# Mutating a helical minibinder against a BlaI/MecI/CopY family regulator

The starting design is a 91-residue minibinder that lays two helices against the C-terminal region of its target, a BlaI/MecI/CopY family transcriptional regulator from an Oscillospiraceae bacterium.

Target sequence: MKEISLGSLEENFAHIIWNAKEITSSELIRVCEKEFNWKRTTTYTVLKRLCNKGLFKSEGGIVSVVMTEEEYKANQSQHFIKTSFGDSLPAFFCAFTKGRKLSKEEVNYLADLVDEYKEKK

Starting design: SDDEELARLDKLSIEENEGMAKESEYFLKEIEKAKKEIKNADGDEKEKKEKELEKLYDEMIDVLEAFIKEMRKIQDKEDEVEARKAAKAAS

Predicted complex (target, then binder):
């Protein structure tokens, strides 16, 4: 399964398209300007990047879903498990936990990963 | 008050996160060091160093388990306070 890595702003952008399932480029630009204060060129740049990663496609001014949100989440879970015991888990914690509170879902997710590691041993 | 207790629990959560962040910085440094040593080793010495890295991951997992346990205790207390507060608002 191909690794897909998105920043938080890219995930917020992706959720707009996933919720719409299909959206015109014009409407997407309008929504991103309203919600994120993005310029038109920023929206096109991010859209092109996510299309290149295989999440969406843009044809004839219409943006549609290639990888569903469920498929993306599965990809993230598999990738995190594969890399969690390499060089990314401590860096993840340093960046992820700084100055903020973890949600119940995030704690449960970490617990599942810990359990899976222990089952492999 | 309920609001004071929730604020106290928020502070505890952030303190636990900051502690875990410091532990994670330690493990990041030690894991990178161990990986460099493995890259520069061969034969039986490399296998020995790979086992040492595995022990370091085991230690990191133990620290994560302790952190998860503490976070769940705080979250359970938060749930109790929120339920009490919601019951008061409904009456």
């Amino acid at each position: 399964m191909k690794e897909i890595s998105l920043g938080s702003l890219e995930e917020n952008f992706a959720h707009i398209i996933w919720n719409a399932k299909e959206i015109t480029s014009s409407e997407l630009i309008r929504v991103c300007e309203k919600e994120f204060n993005w310029k038109r060129t920023t929206t096109y740049t991010v859209l092109k990047r996510l299309c290149n990663k295989g999440l969406f496609k843009s044809e004839g001014g219409i943006v549609s879903v290639v990888m569903t949100e469920e498929e993306y989440k599965a990809n993230q879970s598999q990738h995190f498990i594969k890399t969690s015991f390499g060089d990314s888990l401590p860096a993840f914690f340093c960046a992820f936990t700084k100055g903020r509170k973890l949600s119940k879902e995030e704690v449960n997710y970490l617990a599942d990963l810990v359990d899976e590691y222990k089952e492999k041993k | 008050s309920d609001d004071e207790e929730l604020a106290r629990l928020d502070k505890l959560s952030i303190e636990e996160n900051e502690g875990m962040a410091k532990e994670s910085e330690y493990f990041l440094k030690e894991i990178e060091k161990a990986k460099k040593e493995i890259k520069n080793a061969d034969g039986d010495e490399k296998e020995k160093k790979e086992k040492e890295l595995e022990k370091l991951y085991d230690e990191m997992i133990d620290v994560l388990e302790a952190f998860i346990k503490e976070m769940r205790k705080i979250q359970d207390k938060e749930d109790e306070v929120e339920a009490r507060k919601a019951a008061k608002a409904a009456s």

Binder helix 1 runs past the target's Pro90, Phe93 and Thr97 to the loop carrying Lys101. Helix 2 follows the target's last helix, setting Ile61, Leu64, Ile68 and Met71 against a largely hydrophobic surface that includes target Val107, Leu110, Val114 and Tyr117. Salt bridges, mostly to target lysines, line the edges.

All structures and outcomes here are computed predictions, and none comes from an experiment. Each mutant is built on, and compared with, the best design so far, called the reference.

## E54D + E65A

This pair in helix 2 leaves predicted binding about the same, so the reference stays. Binder Glu54 rests against target Lys121, whereas Asp54 lies near the like charge of target Glu3. Ala65 gives up the salt bridge to target Lys118 and only grazes Val114, which suggests that this bridge is dispensable.

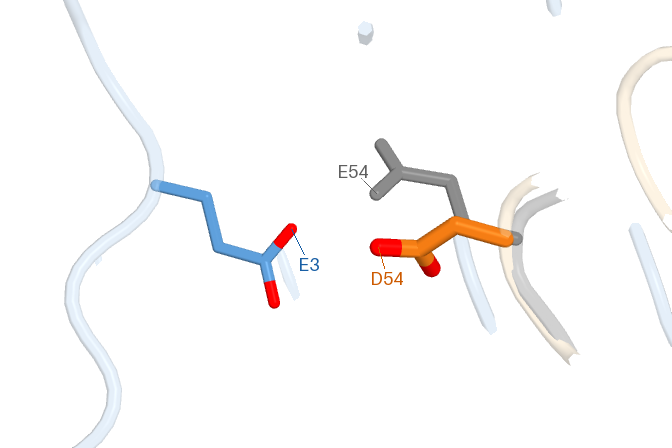
E54D beside target Glu3, with the old side chain in gray, the new one in orange and the target's residues in blue. Here and below, any dashes link polar atoms that lie close in one sampled model; the description keeps to bonds found in a majority of the models.

## A21N + E54Y + E78K

These mutations, spread over both helices, are predicted to weaken binding and are dropped. The mutant cannot be placed on the target with confidence, so its contacts are unknown. Lys78 puts a positive charge where binder Glu78 pairs with target Lys101, and Asn21 adds bulk near target Phe93 and Cys94. Either could hurt, as could Tyr54.

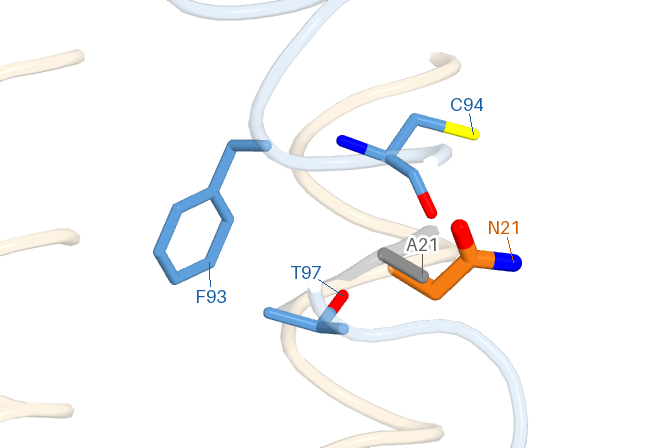
A21N with target Phe93, Cys94 and Thr97.

## E54S + L64M

With these two changes in helix 2, the mutant comes out ahead in the prediction and becomes the reference. Binder Met64 keeps the leucine's contacts with target Leu89, Phe93 and Val114 and also reaches Pro90, so a longer, flexible side chain may fill this hydrophobic patch better. Ser54 lets go of target Lys121, while helix 1 gains contacts with target Cys94, Thr97 and Lys98. Neither mutation can be credited alone.

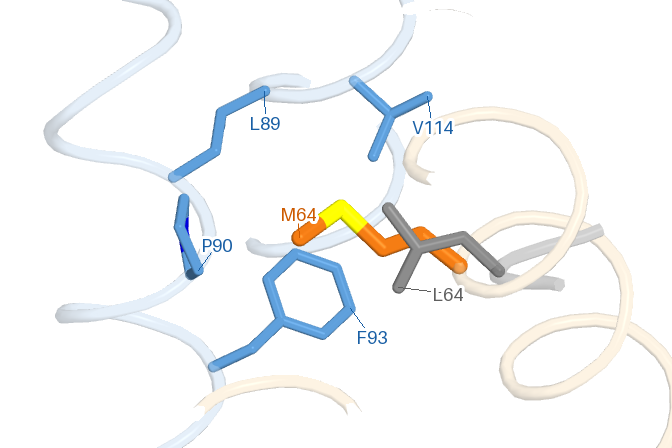
L64M among target Leu89, Pro90, Phe93 and Val114, with the old binder laid onto the new pose.

## F67R + R72K

This helix 2 pair is predicted to impair binding severely and is set aside. Binder Phe67 sits against target Phe93, Thr97 and Leu102, but arginine finds no lasting contact, plausibly because its charge suits that mostly nonpolar site poorly. Lys72 trades the arginine's hydrogen bond to target Asn108 for packing against Val107.

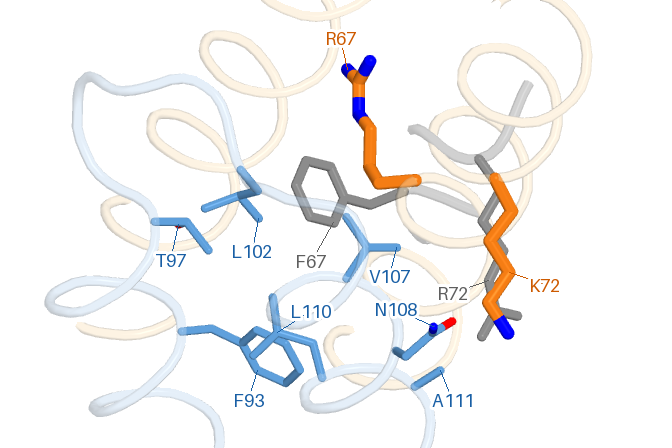
F67R and R72K with target Phe93, Thr97, Leu102, Val107 and Asn108.

## I68Y

I68Y, midway along the binding face of helix 2, comes out far behind in the prediction and is not kept. Tyrosine retains the isoleucine's contact with target Ala111, adds Val114 and hydrogen-bonds to Asp115. However, binder Leu28 loses target Pro90 and binder Lys35 loses target Asp87. The bulky ring may be shifting the whole binder at a cost its new contacts cannot repay.

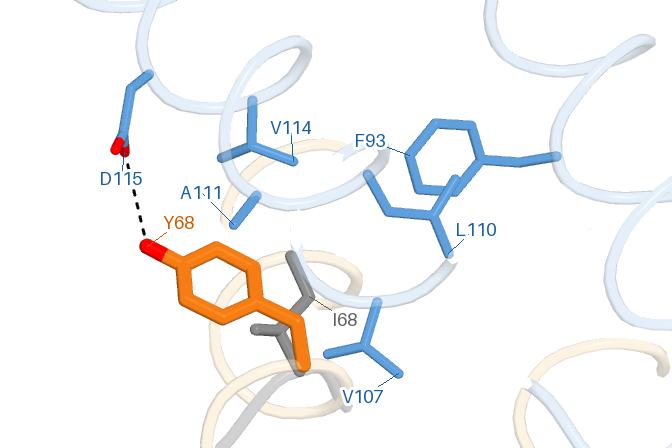
I68Y with target Leu110, Ala111, Val114 and Asp115.

## F67L

On its own, F67L in helix 2 is predicted to weaken binding greatly, and the phenylalanine stays. Leucine fails to hold target Phe93, Thr97 or Leu102, and the helix 1 contacts rearrange. Since arginine also loses these contacts, the site seems to need the size and flat shape of the ring as well as its hydrophobicity.

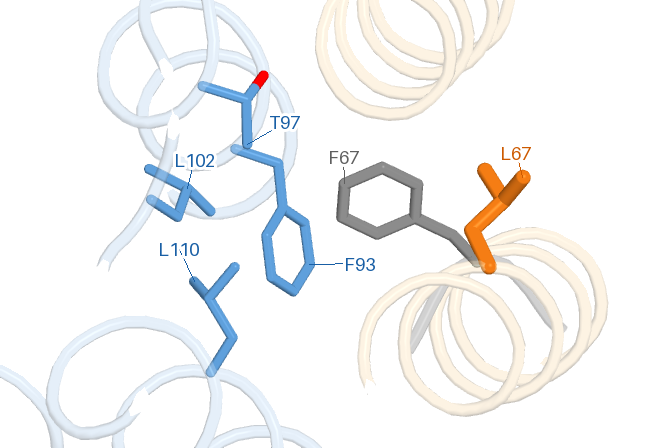
F67L with target Phe93, Thr97, Leu102 and Leu110.

## Y57E

Y57E, toward the start of helix 2, is predicted to strengthen binding and gives a new reference. The tyrosine hydrogen-bonds to target Asp87 and leans on Tyr117. Glutamate instead hydrogen-bonds to Tyr117 and lies against both it and Lys121, and binder Ser54 now bonds to that lysine too. An acid probably suits the target's lysine-rich C-terminus, enough to offset the salt bridges helix 1 loses to target Asp87 and Lys98.

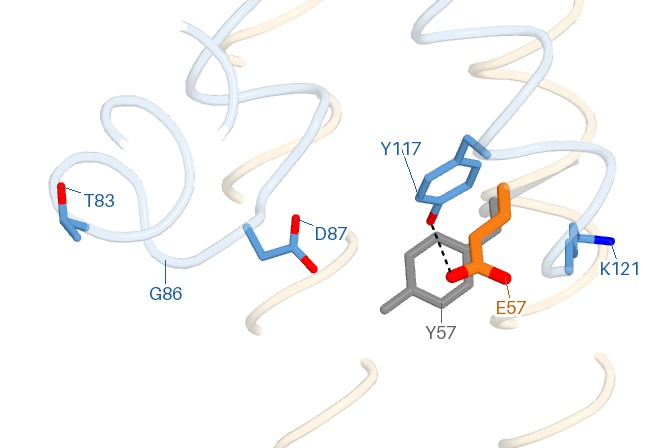
Y57E with target Asp87, Tyr117 and Lys121.

## M60L + I61V

Shortening these neighbors in helix 2 is predicted to impair binding, so both are left behind. Leu60 still meets target Pro90 but lacks the methionine's reach to Tyr117. Val61 keeps the isoleucine's partners, target Tyr117 and Lys118, while binder Ser54 loses its bonds to target Lys121. Looser packing at this end is a reasonable explanation.

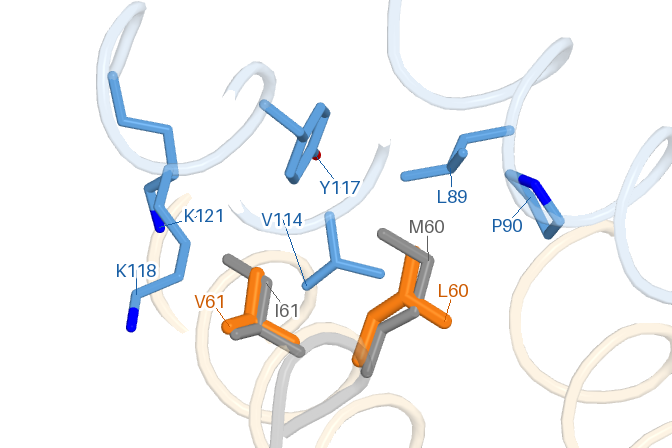
M60L and I61V with target Pro90, Tyr117, Lys118 and Lys121.

## N17S + A21S + E65R

Two serines in helix 1 and an arginine in helix 2 put this mutant ahead in the prediction, and it takes over as the reference. Binder Ser17 keeps the asparagine's hydrogen bond to the backbone of target Arg100, loses Leu102 and adds a backbone hydrogen bond with Thr97. Ser21 adds a bond to the backbone of target Cys94, which alanine's methyl cannot make. Small polar side chains may let helix 1 settle closer, and binder Asp10, Ser13 and Ile14 do gain contact with target Lys101.

Arg65 exchanges the glutamate's bridge to target Lys118 for one to Asp115, removing a like-charge approach, and also meets Val114. The share of each mutation is unresolved.

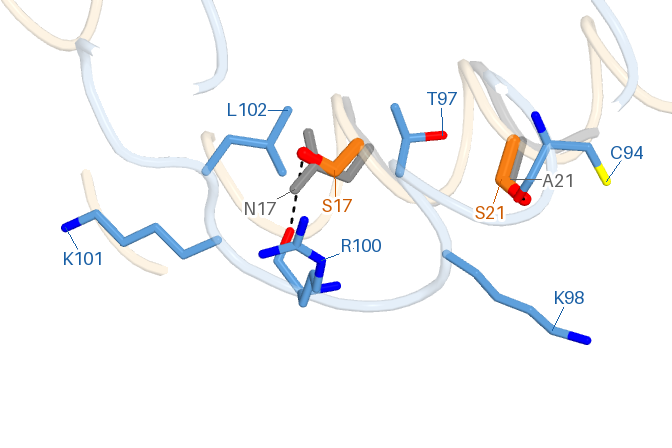
N17S and A21S with target Cys94, Thr97, Lys98 and Arg100.

## S21K + S24A + M64L

This combination across both helices falls far behind in the prediction and is discarded. Lys21 retains only packing against target Cys94, losing the serine's hydrogen bonds, and binder Ser17 parts from target Thr97. Ala24 keeps the same partners as the serine, while Leu64 gives up target Pro90. A long lysine could be propping helix 1 away, though the other mutations may contribute.

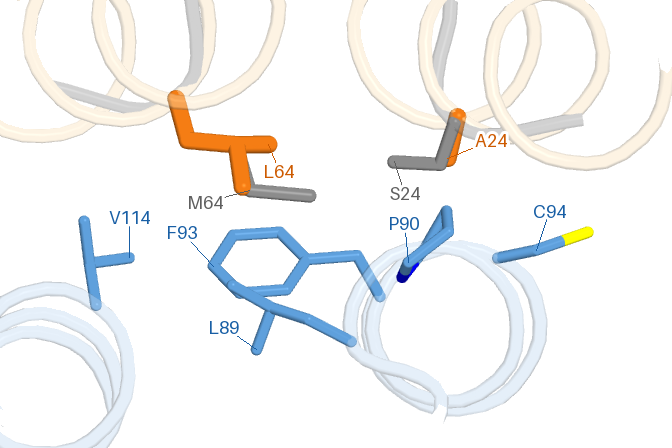
S24A and M64L with target Leu89, Pro90, Phe93, Cys94 and Val114.

## F27L

For F27L in helix 1, the prediction is much weaker binding, and the reference is unchanged. Binder Phe27 only brushes target Pro90, and leucine makes no stable contact, so direct contacts hardly explain the loss. The ring may support the binder's own helix packing, which would fit binder Ile14 and Ser17 losing contacts farther along.

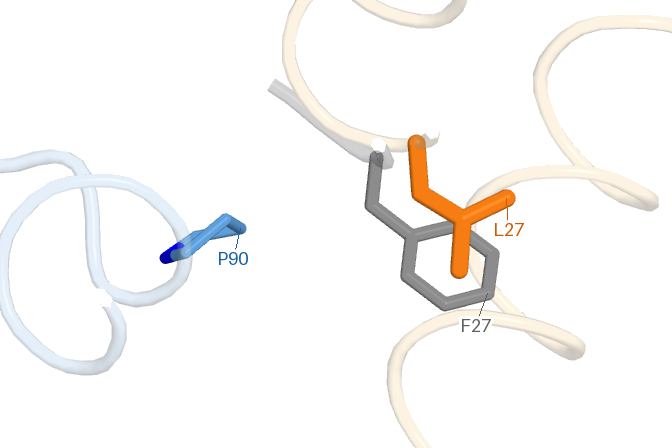
F27L near target Pro90.

## D10S + Q75I

Predicted binding holds level with one mutation in each helix, and neither is adopted. Ser10 stays against target Lys101 without the aspartate's salt bridge. Ile75 still meets target Lys104 but swaps the glutamine's hydrogen bond to the Leu102 backbone for packing against Val107. Those polar contacts seem replaceable.

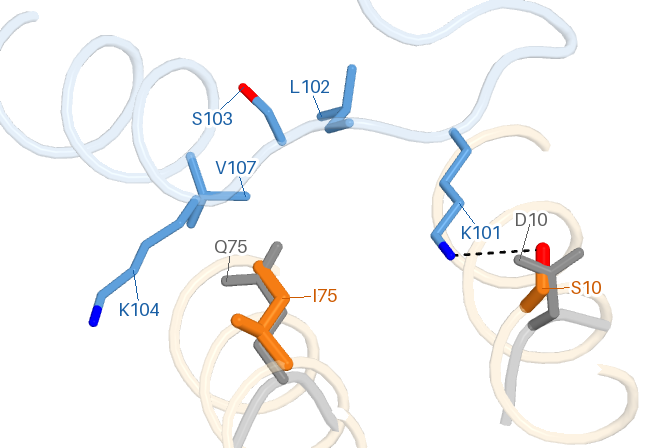
D10S and Q75I with target Lys101, Leu102, Lys104 and Val107.

## D10S + E18D + L28A

These helix 1 mutations come out roughly even in the prediction, leaving the reference in place. Ser10 again forgoes the bridge to target Lys101. Asp18 preserves the hydrogen bond to the backbone of target Gly99, and Ala28 still touches target Pro90 and Ala91, so shorter side chains apparently suffice.

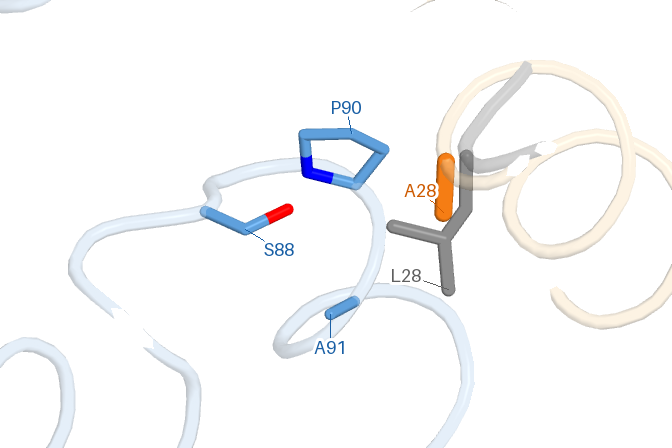
L28A with target Ser88, Pro90 and Ala91.

## K35E + R65E + M71L

This set across both helices makes no clear difference to predicted binding and is not retained. Binder position 35 has no persistent target contact with either charge. Glu65 returns to target Lys118, despite the nearby Asp115, and Leu71 adds target Leu102 to the methionine's contact with Val107. Unless Leu71 is compensating, Arg65 probably contributes little to the earlier gain.

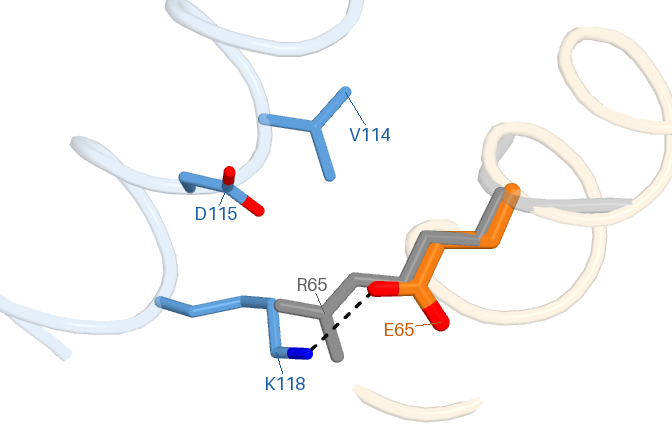
R65E with target Val114, Asp115 and Lys118.

## D62A + D76A

Removing these two acids from helix 2 leaves the prediction essentially unchanged, and the reference stands. Neither position engages the target consistently before or after, which probably explains the tolerance.

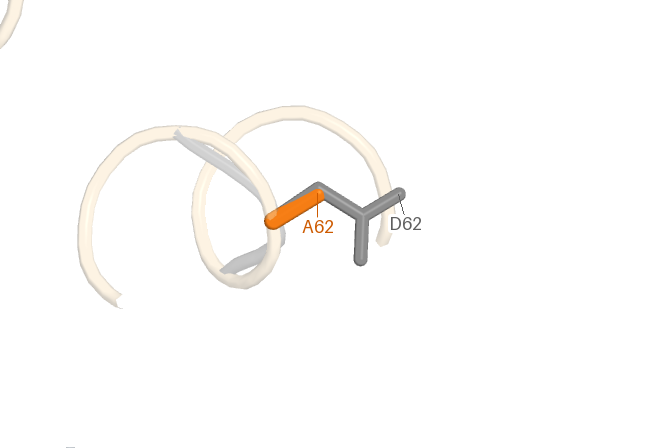
D62A, with no target residue close enough to be drawn.

## M71L + Q75I

Paired late in helix 2, these mutations neither improve nor impair predicted binding appreciably, and they are not carried forward. Leu71 again gains target Leu102, while Ile75 loses the bond to that residue's backbone and remains against Lys104. Added packing may balance the lost bond, or both may matter little.

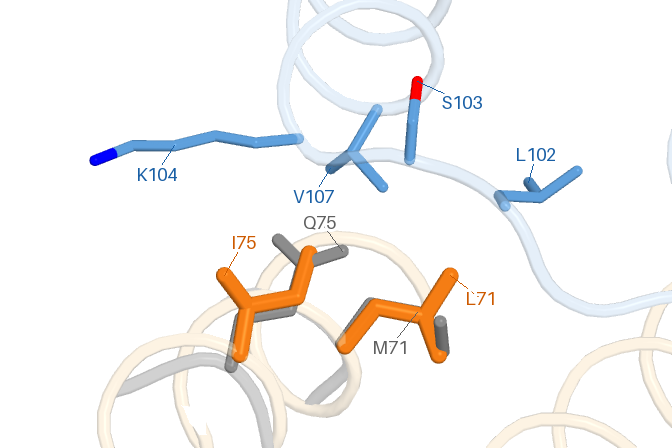
M71L and Q75I with target Leu102, Lys104 and Val107.

## I61M

I61M in helix 2 is predicted to weaken binding, so isoleucine remains. Methionine adds target Val114 to the contacts with Tyr117 and Lys118, but binder Arg65 loses its bridge to target Asp115. That bridge looks expendable elsewhere, so the contacts are an incomplete explanation. With the valine-containing mutant also behind, isoleucine's particular size and shape may fit best.

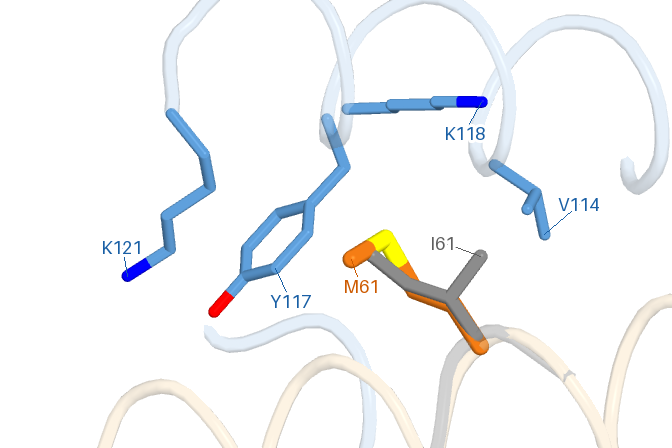
I61M with target Val114, Tyr117, Lys118 and Lys121.

## What this target wants from a binder

The best design carries N17S + A21S + E54S + Y57E + L64M + E65R. It comes out far ahead of the start in the prediction, with a confidently modelled interface.

Final design: SDDEELARLDKLSIEESEGMSKESEYFLKEIEKAKKEIKNADGDEKEKKEKELSKLEDEMIDVMRAFIKEMRKIQDKEDEVEARKAAKAAS

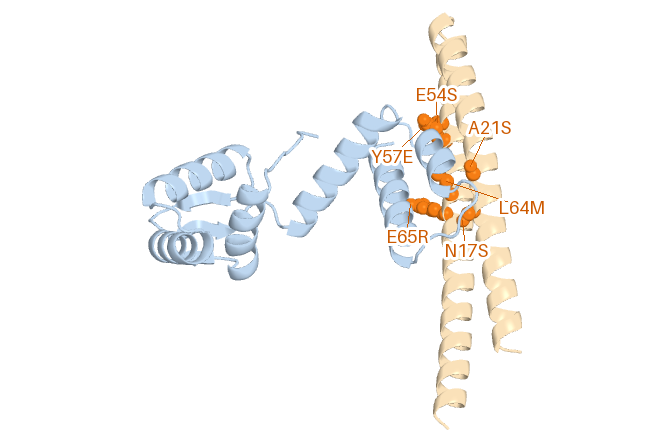
The final complex, with the target in pale blue, the binder in pale orange and the side chains that differ from the start as orange spheres.

The predictions favor a closely fitted hydrophobic face on binder helix 2: Phe67 against target Thr97 and Leu102, Ile68 against Leu110 and Ala111, and Ile61 against Tyr117 and Lys118. Helix 1 should keep Phe27, despite its slight contact. Met60 and Met64 near target Pro90 are also favored, on evidence from combined mutations only.

Around that core, the predictions favor Glu57 facing target Tyr117 and Lys121. With the same caution about combinations, they favor serine at binder position 54, and at 17 and 21, where helix 1 hydrogen-bonds to the target backbone between Cys94 and Arg100. Binder positions 10, 18, 28, 35, 62, 65, 71, 75 and 76 tolerate the changes tried.

The predictions argue against leucine at 27, 60 or 67, arginine at 67, tyrosine at 68, methionine or valine at 61, and larger side chains at 21, though only F27L, F67L, I68Y and I61M are seen in isolation. On this surface, an extra contact seems worthwhile only when the surrounding fit survives it.